The target is an HPt domain-containing protein from Burkholderiales.

Target sequence: MPTDYSPGHAPIYLDPARALEQIGDSTALHEMLDMLQTALDRDIPQIFQCLAAHDVSAANRLLHSLKGFIPIFCVDALCDHVAQVEQLSKSGSAAEVETAYALLSPKLVQLQTEIDAHLG

Starting binder sequence: NDLEVVIRLLRIIIRRAIKFIRDDEEEGGEADDEYYDYFFEFLIRILRLALRYFRIYLRRRRRRQ

A model of the two together, with the target as the first chain:
């Protein structure tokens, strides 16, 4: 079975070099990446669950938190997308936010993969 | 060195907290406890990491003296 082509060795959403520059220690970076992965493991499904329950303000609180801390680790393109969905969640319907989040969540899942690859 | 890591982690905490609060003021966000719960949870975990590095620094400093 042919394998899908994987792009090069650089991650798409994670920016480990910039994060390492801020933190100054690879062991501390790995600890913080583990913290980020733990938050993503919880938040990715929980945001969907909040929207399915029509609890948009709970989804907004989770998106707001992600907006606050992912710039430590991630490229601007992902940070901007999180901010866009968070902004929509302030006044949008559950259906509108769920549609927008469905476009964001695969990128967050890809970020989880990139964190795993960095941690080894 | 371990003390430099502590200082950098504290700087990250301060910079993220200040920017986050300033952005919310410009956007008119709500300021109840639930609004910031997950963000503070994350920052507290960074602070605990900084404290662990500080304890290592103190232990190593004592051994050098």

Nothing here was measured in the laboratory: every structure and every effect on binding is a prediction.

## Step 1: positions 42 and 53

The binder's second helix received two mutations, F to W at position 42 and Y to L at position 53. F42 had rested against the target's M35, L36, F69 and F73, while Y53 had hydrogen-bonded to target D25 and the backbone of A28. The pair was predicted to destabilize the complex severely. W42 lost touch with L36, and L53, lacking a hydroxyl, only grazed A28. Either a poorly fitting ring or the missing hydrogen bonds could have been responsible.

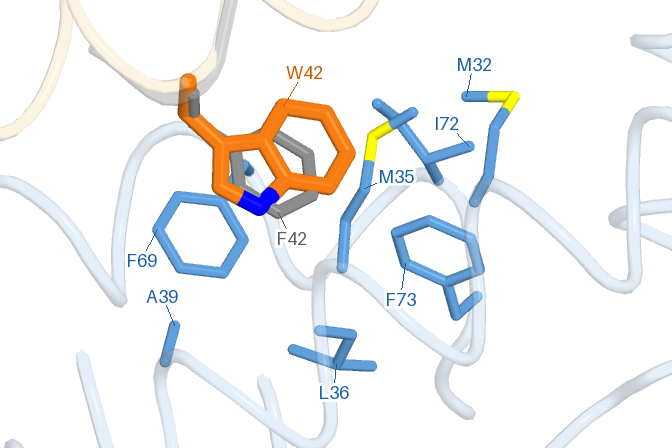
F to W at position 42 near target M35, L36, F69 and F73, with the old side chain in gray, the new one in orange and target residues in blue. In every panel, a dashed line is a polar contact in that particular model; a bond that most other predictions lack is treated as absent in the text.

## Step 2: position 42

A single mutation, F to I at position 42, replaced the ring lying in that hydrophobic patch of the target. The modelled interaction became much weaker. I42 reached only F69, and binder D24 and F39 lost their hydrogen bonds to target H64 and S65. Isoleucine is hydrophobic too, but was probably too short to span the patch.

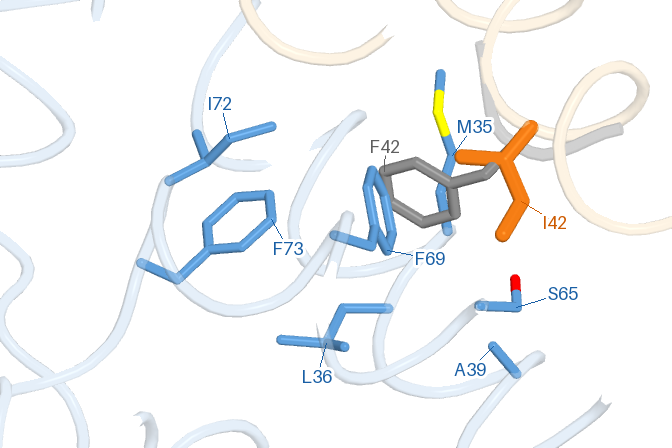
F to I at position 42, with target M35, L36, F69 and F73.

## Step 3: position 41

E to K at position 41 reversed the charge of a binder residue that had formed a salt bridge with target R42. Predicted affinity was essentially unchanged, and the parent sequence, the best design so far, was kept. K41 made no lasting contact with the target. The bridge was apparently worth little, as is common for charge pairs exposed to water.

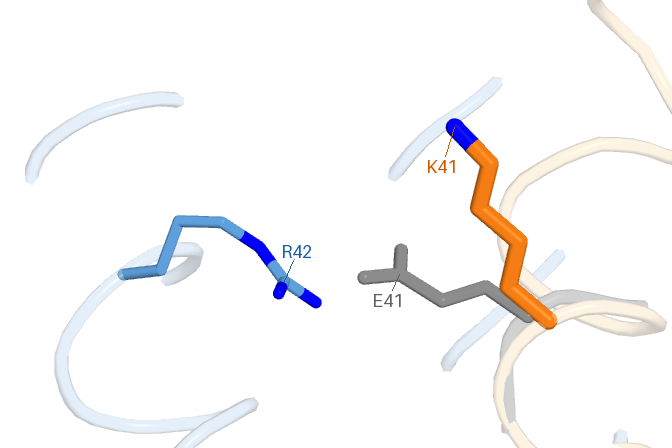
E to K at position 41, with target R42.

## Step 4: positions 8 and 9

On the binder's first helix, R to Y at position 8 was combined with L to A at position 9. R8 had hydrogen-bonded to the backbone of target E21 and leaned on I23, and L9 had touched target M32. The result was a far poorer predicted binder. It could not be placed reliably on the target, leaving it unclear whether losing arginine's polar tip or leucine's bulk mattered more.

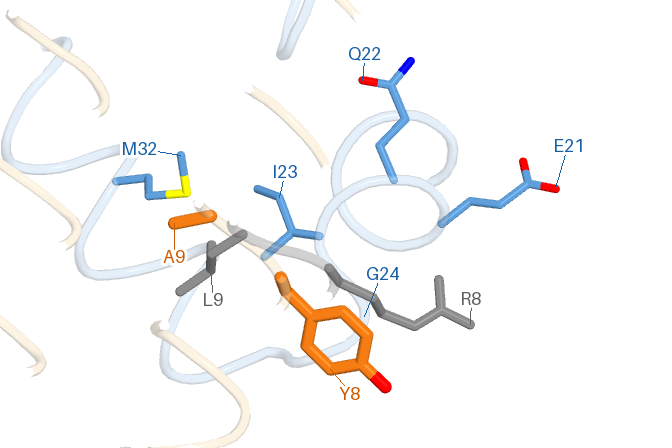
R to Y at position 8 and L to A at position 9, with target E21, I23 and M32.

## Step 5: positions 8 and 12

R to H at position 8 came with I to W at position 12. Beside R8's contacts with target E21 and I23, binder I12 had nestled among target Q22, I23 and I72. These mutations were expected to reduce affinity sharply, and the binding geometry became uncertain. Histidine may have been too short to reach the backbone, or tryptophan too large for the space.

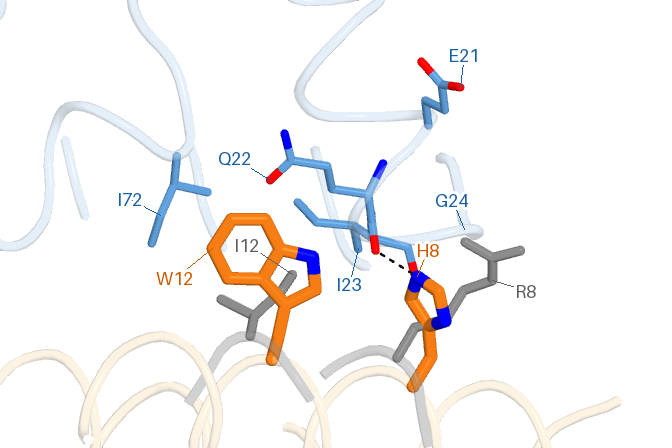
I to W at position 12 and R to H at position 8, with target E21, Q22, I23 and I72.

## Step 6: position 9

L to Y at position 9 put an aromatic ring where the binder's leucine had met target M32. This was predicted to destabilize the complex greatly. Y9 touched A28 instead, while binder R8, R16 and L49 lost contact with target I23, P71 and A28, respectively. The larger side chain probably could not fit against M32 and unsettled both helices.

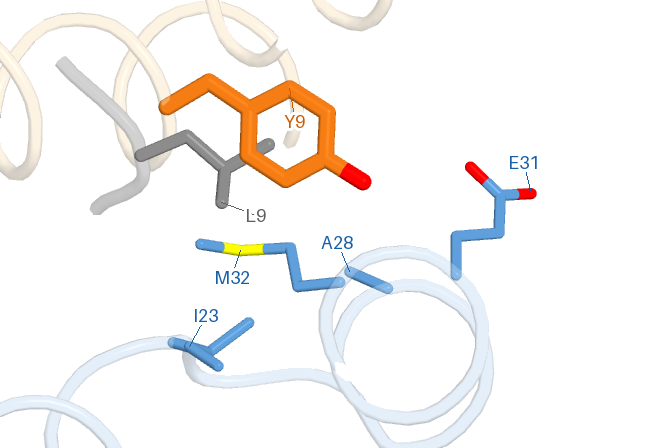
L to Y at position 9, with target A28 and M32.

## Step 7: position 16

R to K at position 16 preserved the charge of a binder residue that had hydrogen-bonded to the backbone of target G68 and lain against P71 and I72. The modelled interaction got weaker. K16 retained G68 and I72 but not P71, and other contacts lapsed, including the salt bridge from binder E27 to target K67. Arginine's broad, flat end group likely provided packing that lysine could not.

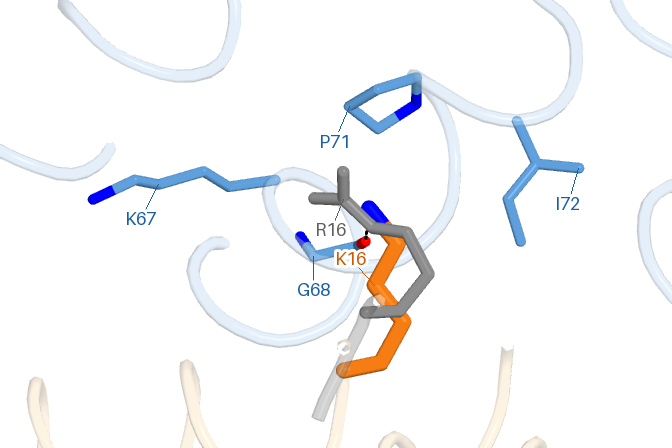
R to K at position 16, with target G68, P71 and I72.

## Step 8: position 12

The mutation I to N at position 12 introduced a polar amide where the binder had contacted target Q22, I23 and I72. The design was a much poorer predicted binder, with no dependable docking arrangement. Asparagine is close to isoleucine in size, so the likely cost was placing a water-loving group against the target's isoleucines.

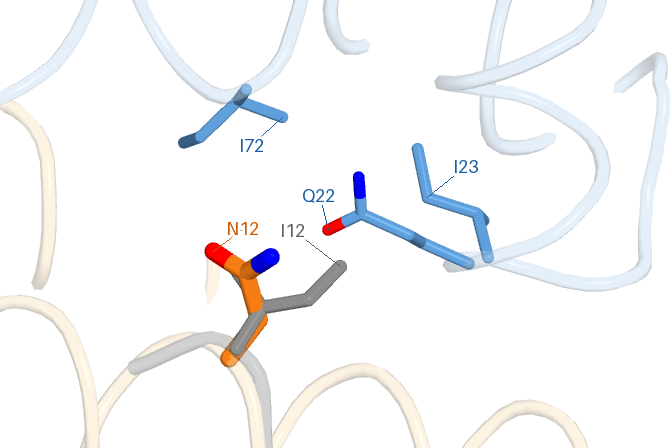
I to N at position 12, with target Q22, I23 and I72.

## Step 9: positions 42 and 53

F to Y at position 42 was paired with Y to H at position 53, altering the binder's rings at the target's M35, L36, F69 and F73 patch and at D25 and A28. Expected affinity fell steeply, and the binder's placement was unresolved. A hydroxyl in the hydrophobic patch is a plausible cause, but the histidine's share cannot be separated.

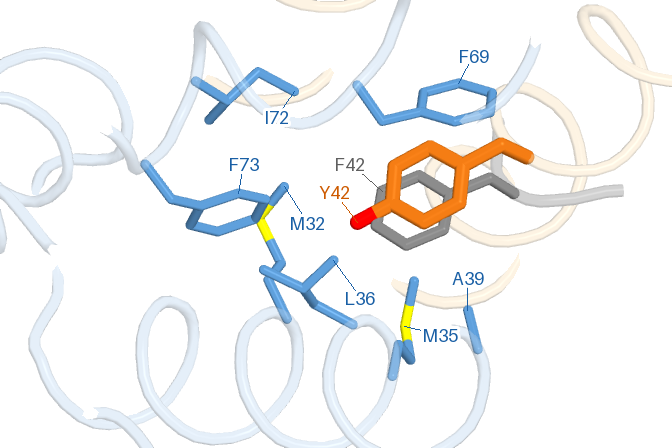
F to Y at position 42, with target M35, L36, F69 and F73.

## Step 10: position 53

Y to W at position 53 removed the binder hydroxyl from the site of the hydrogen bonds to target D25 and A28. The modelled interaction was about as strong as before, so the parent sequence stayed. W53 made neither bond but lay against D25, T27 and A28, and binder Y35 gained a hydrogen bond to target E86. The bonds at position 53 thus seemed replaceable, perhaps by the wider ring's packing.

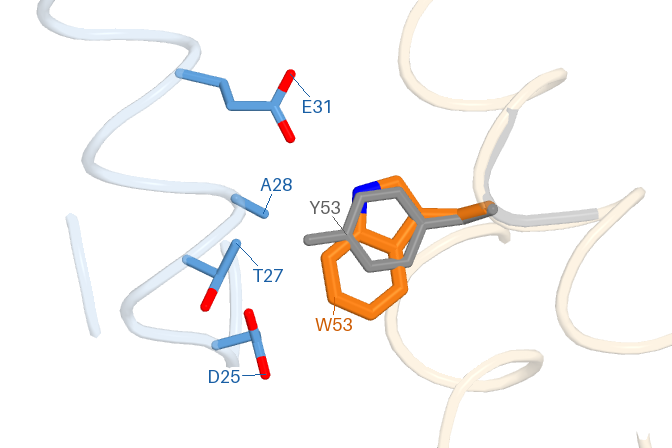
Y to W at position 53, with target D25, T27 and A28.

## Step 11: position 42

F to V at position 42 set a small branched side chain in place of the binder's ring against target M35, L36, F69 and F73. A large destabilization of the complex was predicted, and no trustworthy bound structure emerged. As with isoleucine, the likely explanation was a hydrophobic patch left unfilled.

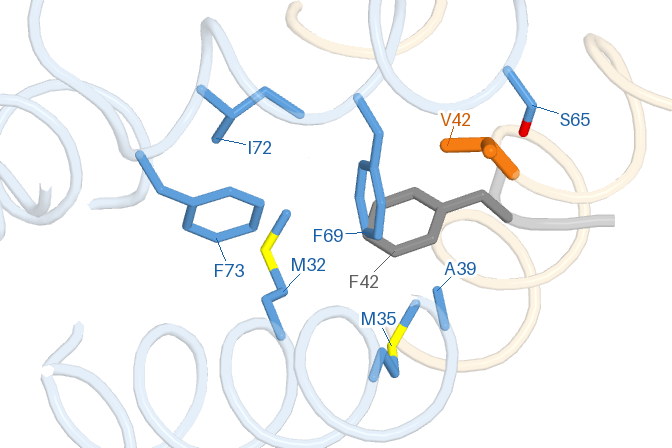
F to V at position 42, with target M35, F69 and F73.

## Step 12: position 35

Y to S at position 35 shortened a binder residue that had both touched and hydrogen-bonded to target H64. The mutation was expected to enhance affinity, and this design became the parent sequence. S35 still made both kinds of contact with H64 and also met target R61. Serine may have supplied the hydrogen bond without having to accommodate a bulky ring.

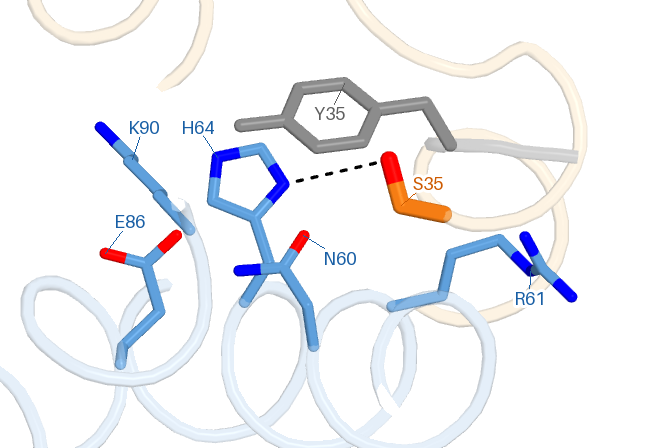
Y to S at position 35, with target R61 and H64.

## Step 13: position 34

E to R at position 34 reversed the binder's charge in a salt bridge with target R61. The design was neither a better nor a poorer predicted binder and was not carried forward. R34 still touched R61, despite their both being positive. Water and side-chain flexibility may have softened the repulsion.

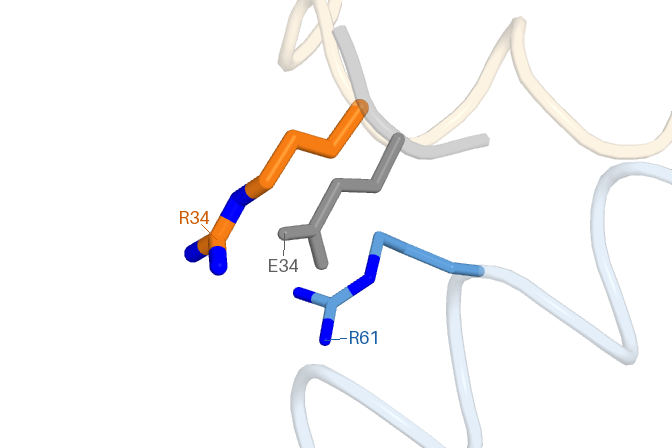
E to R at position 34, with target R61.

## Step 14: position 39

F to P at position 39 affected a binder residue that had covered target S65, G68 and F69 and hydrogen-bonded to S65 through its backbone. The modelled interaction weakened drastically. P39 merely brushed S65, and binder S35 lost its hydrogen bond to target H64. Proline lacks both the aromatic ring and a backbone NH, so it probably removed packing and distorted the helix.

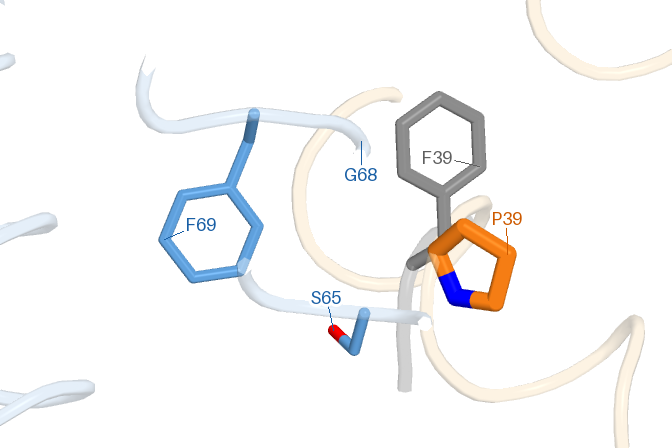
F to P at position 39, with target S65, G68 and F69.

## Step 15: positions 39 and 49

F to G at position 39 accompanied L to F at position 49. Binder F39 had lain over target S65, G68 and F69, and L49 against target A28, E31, M32 and M35. Together they were predicted to destabilize the complex heavily, leaving its arrangement in doubt. Glycine, like proline, takes away the ring and suits helices poorly, though crowding by F49 could also have contributed.

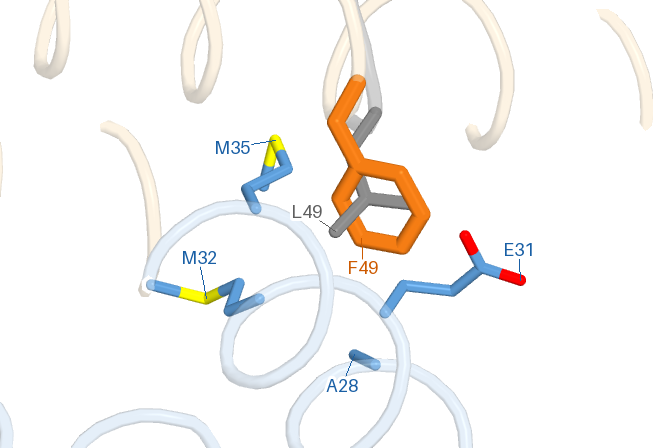
L to F at position 49, with target A28, E31, M32 and M35.

## Step 16: positions 12 and 42

This step joined I to T at position 12 with F to G at position 42. Binder I12 had contacted target Q22, I23 and I72, and F42 the patch around target F69. The outcome was a far poorer predicted binder that could not be positioned with any certainty. Each mutation removed hydrophobic surface at a site already shown to be sensitive, so either might have sufficed.

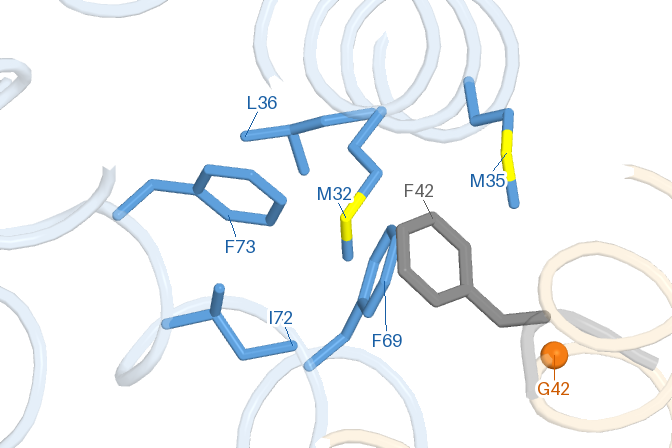
F to G at position 42, with target M35, L36, F69 and F73.

## Step 17: positions 8 and 9

R to F at position 8 was made alongside L to P at position 9. In the parent sequence, R8 had hydrogen-bonded to the backbone of target E21 and Q22, and L9 had touched target M32. The pair was expected to reduce affinity greatly and gave no credible binding mode. Phenylalanine's side chain cannot make those bonds, and proline may have disrupted the first helix.

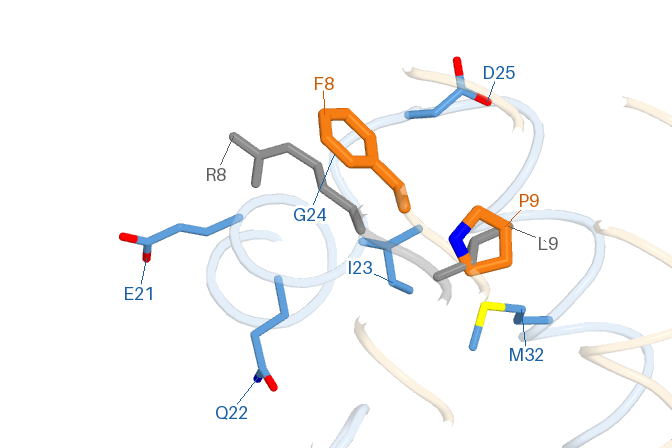
R to F at position 8 and L to P at position 9, with target E21, Q22 and M32.

## Step 18: position 27

E to D at position 27 shortened an acidic binder residue that had formed salt bridges with target K67 and K90 while sitting near the negative E86. The modelled interaction held roughly steady, and the parent sequence was retained. D27 paired only with K90 and was no longer near E86, so the lost attraction and lost repulsion may have cancelled.

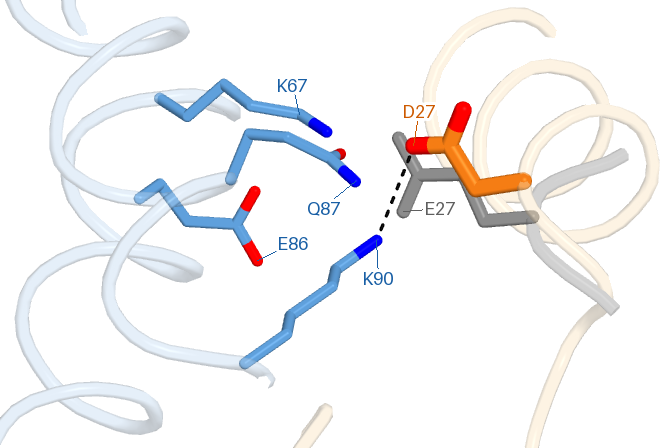
E to D at position 27, with target K67, E86 and K90.

## Step 19: positions 20 and 45

F to A at position 20 was combined with R to Q at position 45. Binder F20 had rested on target H64 and G68, and R45 on target M35. The pair was predicted to stabilize the complex, and both mutations were kept.

A20 made no persistent target contact, while Q45 still touched M35. Binder Y36 came against target H64, and the backbones of binder S35 and Y38 gained hydrogen bonds to target H64 and S65, respectively. S35 gave up its earlier bond to H64 and, like E34, its packing against target R61. Removing the ring may have let the second helix settle differently, but neither mutation was tested alone.

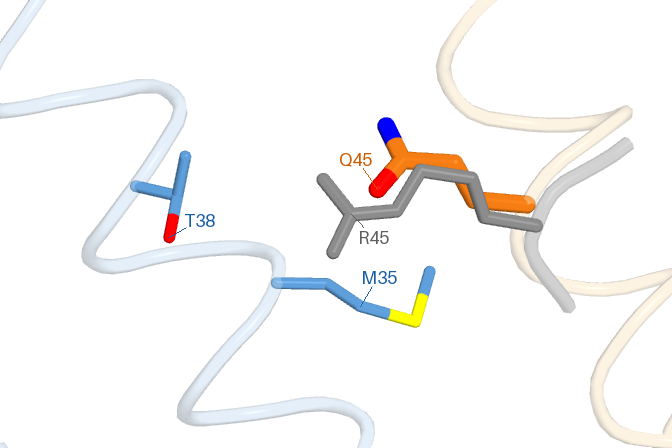
R to Q at position 45, with target M35 and T38.

## What this target wants from a binder

The best predicted binder came from step 19 and carried Y to S at position 35, F to A at position 20 and R to Q at position 45.

Final binder sequence: NDLEVVIRLLRIIIRRAIKAIRDDEEEGGEADDESYDYFFEFLIQILRLALRYFRIYLRRRRRRQ

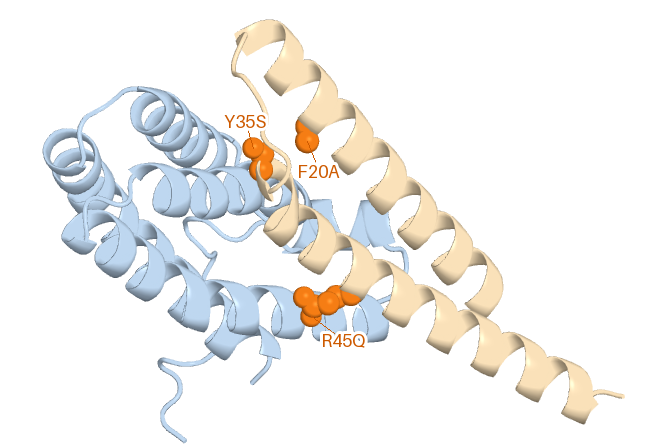
The final complex, with the target in pale blue, the binder in pale orange and the side chains that differ from the start as orange spheres.

The predictions favor a closely fitted hydrophobic core. On the binder's second helix, they favor phenylalanine at position 42 against target M35, L36, F69 and F73, and at position 39 over target S65, G68 and F69. On the first helix, they favor aliphatic side chains: L9 against target M32, and I12 between target I23 and I72. Arginine was preferred to lysine at position 16, beside target G68 and P71. R8 and L49 are reasonable to keep, although they were only changed together with other residues.

The margins appeared more forgiving. Binder position 53 accepted tyrosine or tryptophan, position 27 accepted either acid, and charge reversals at 34 and 41 made little predicted difference. Near target H64, the predictions favor serine at binder position 35, and alanine at 20 when accompanied by glutamine at 45. They argue against shrinking the side chain at 42, putting a polar one at 12 or a bulky ring at 9, and introducing proline or glycine where the helices meet the target.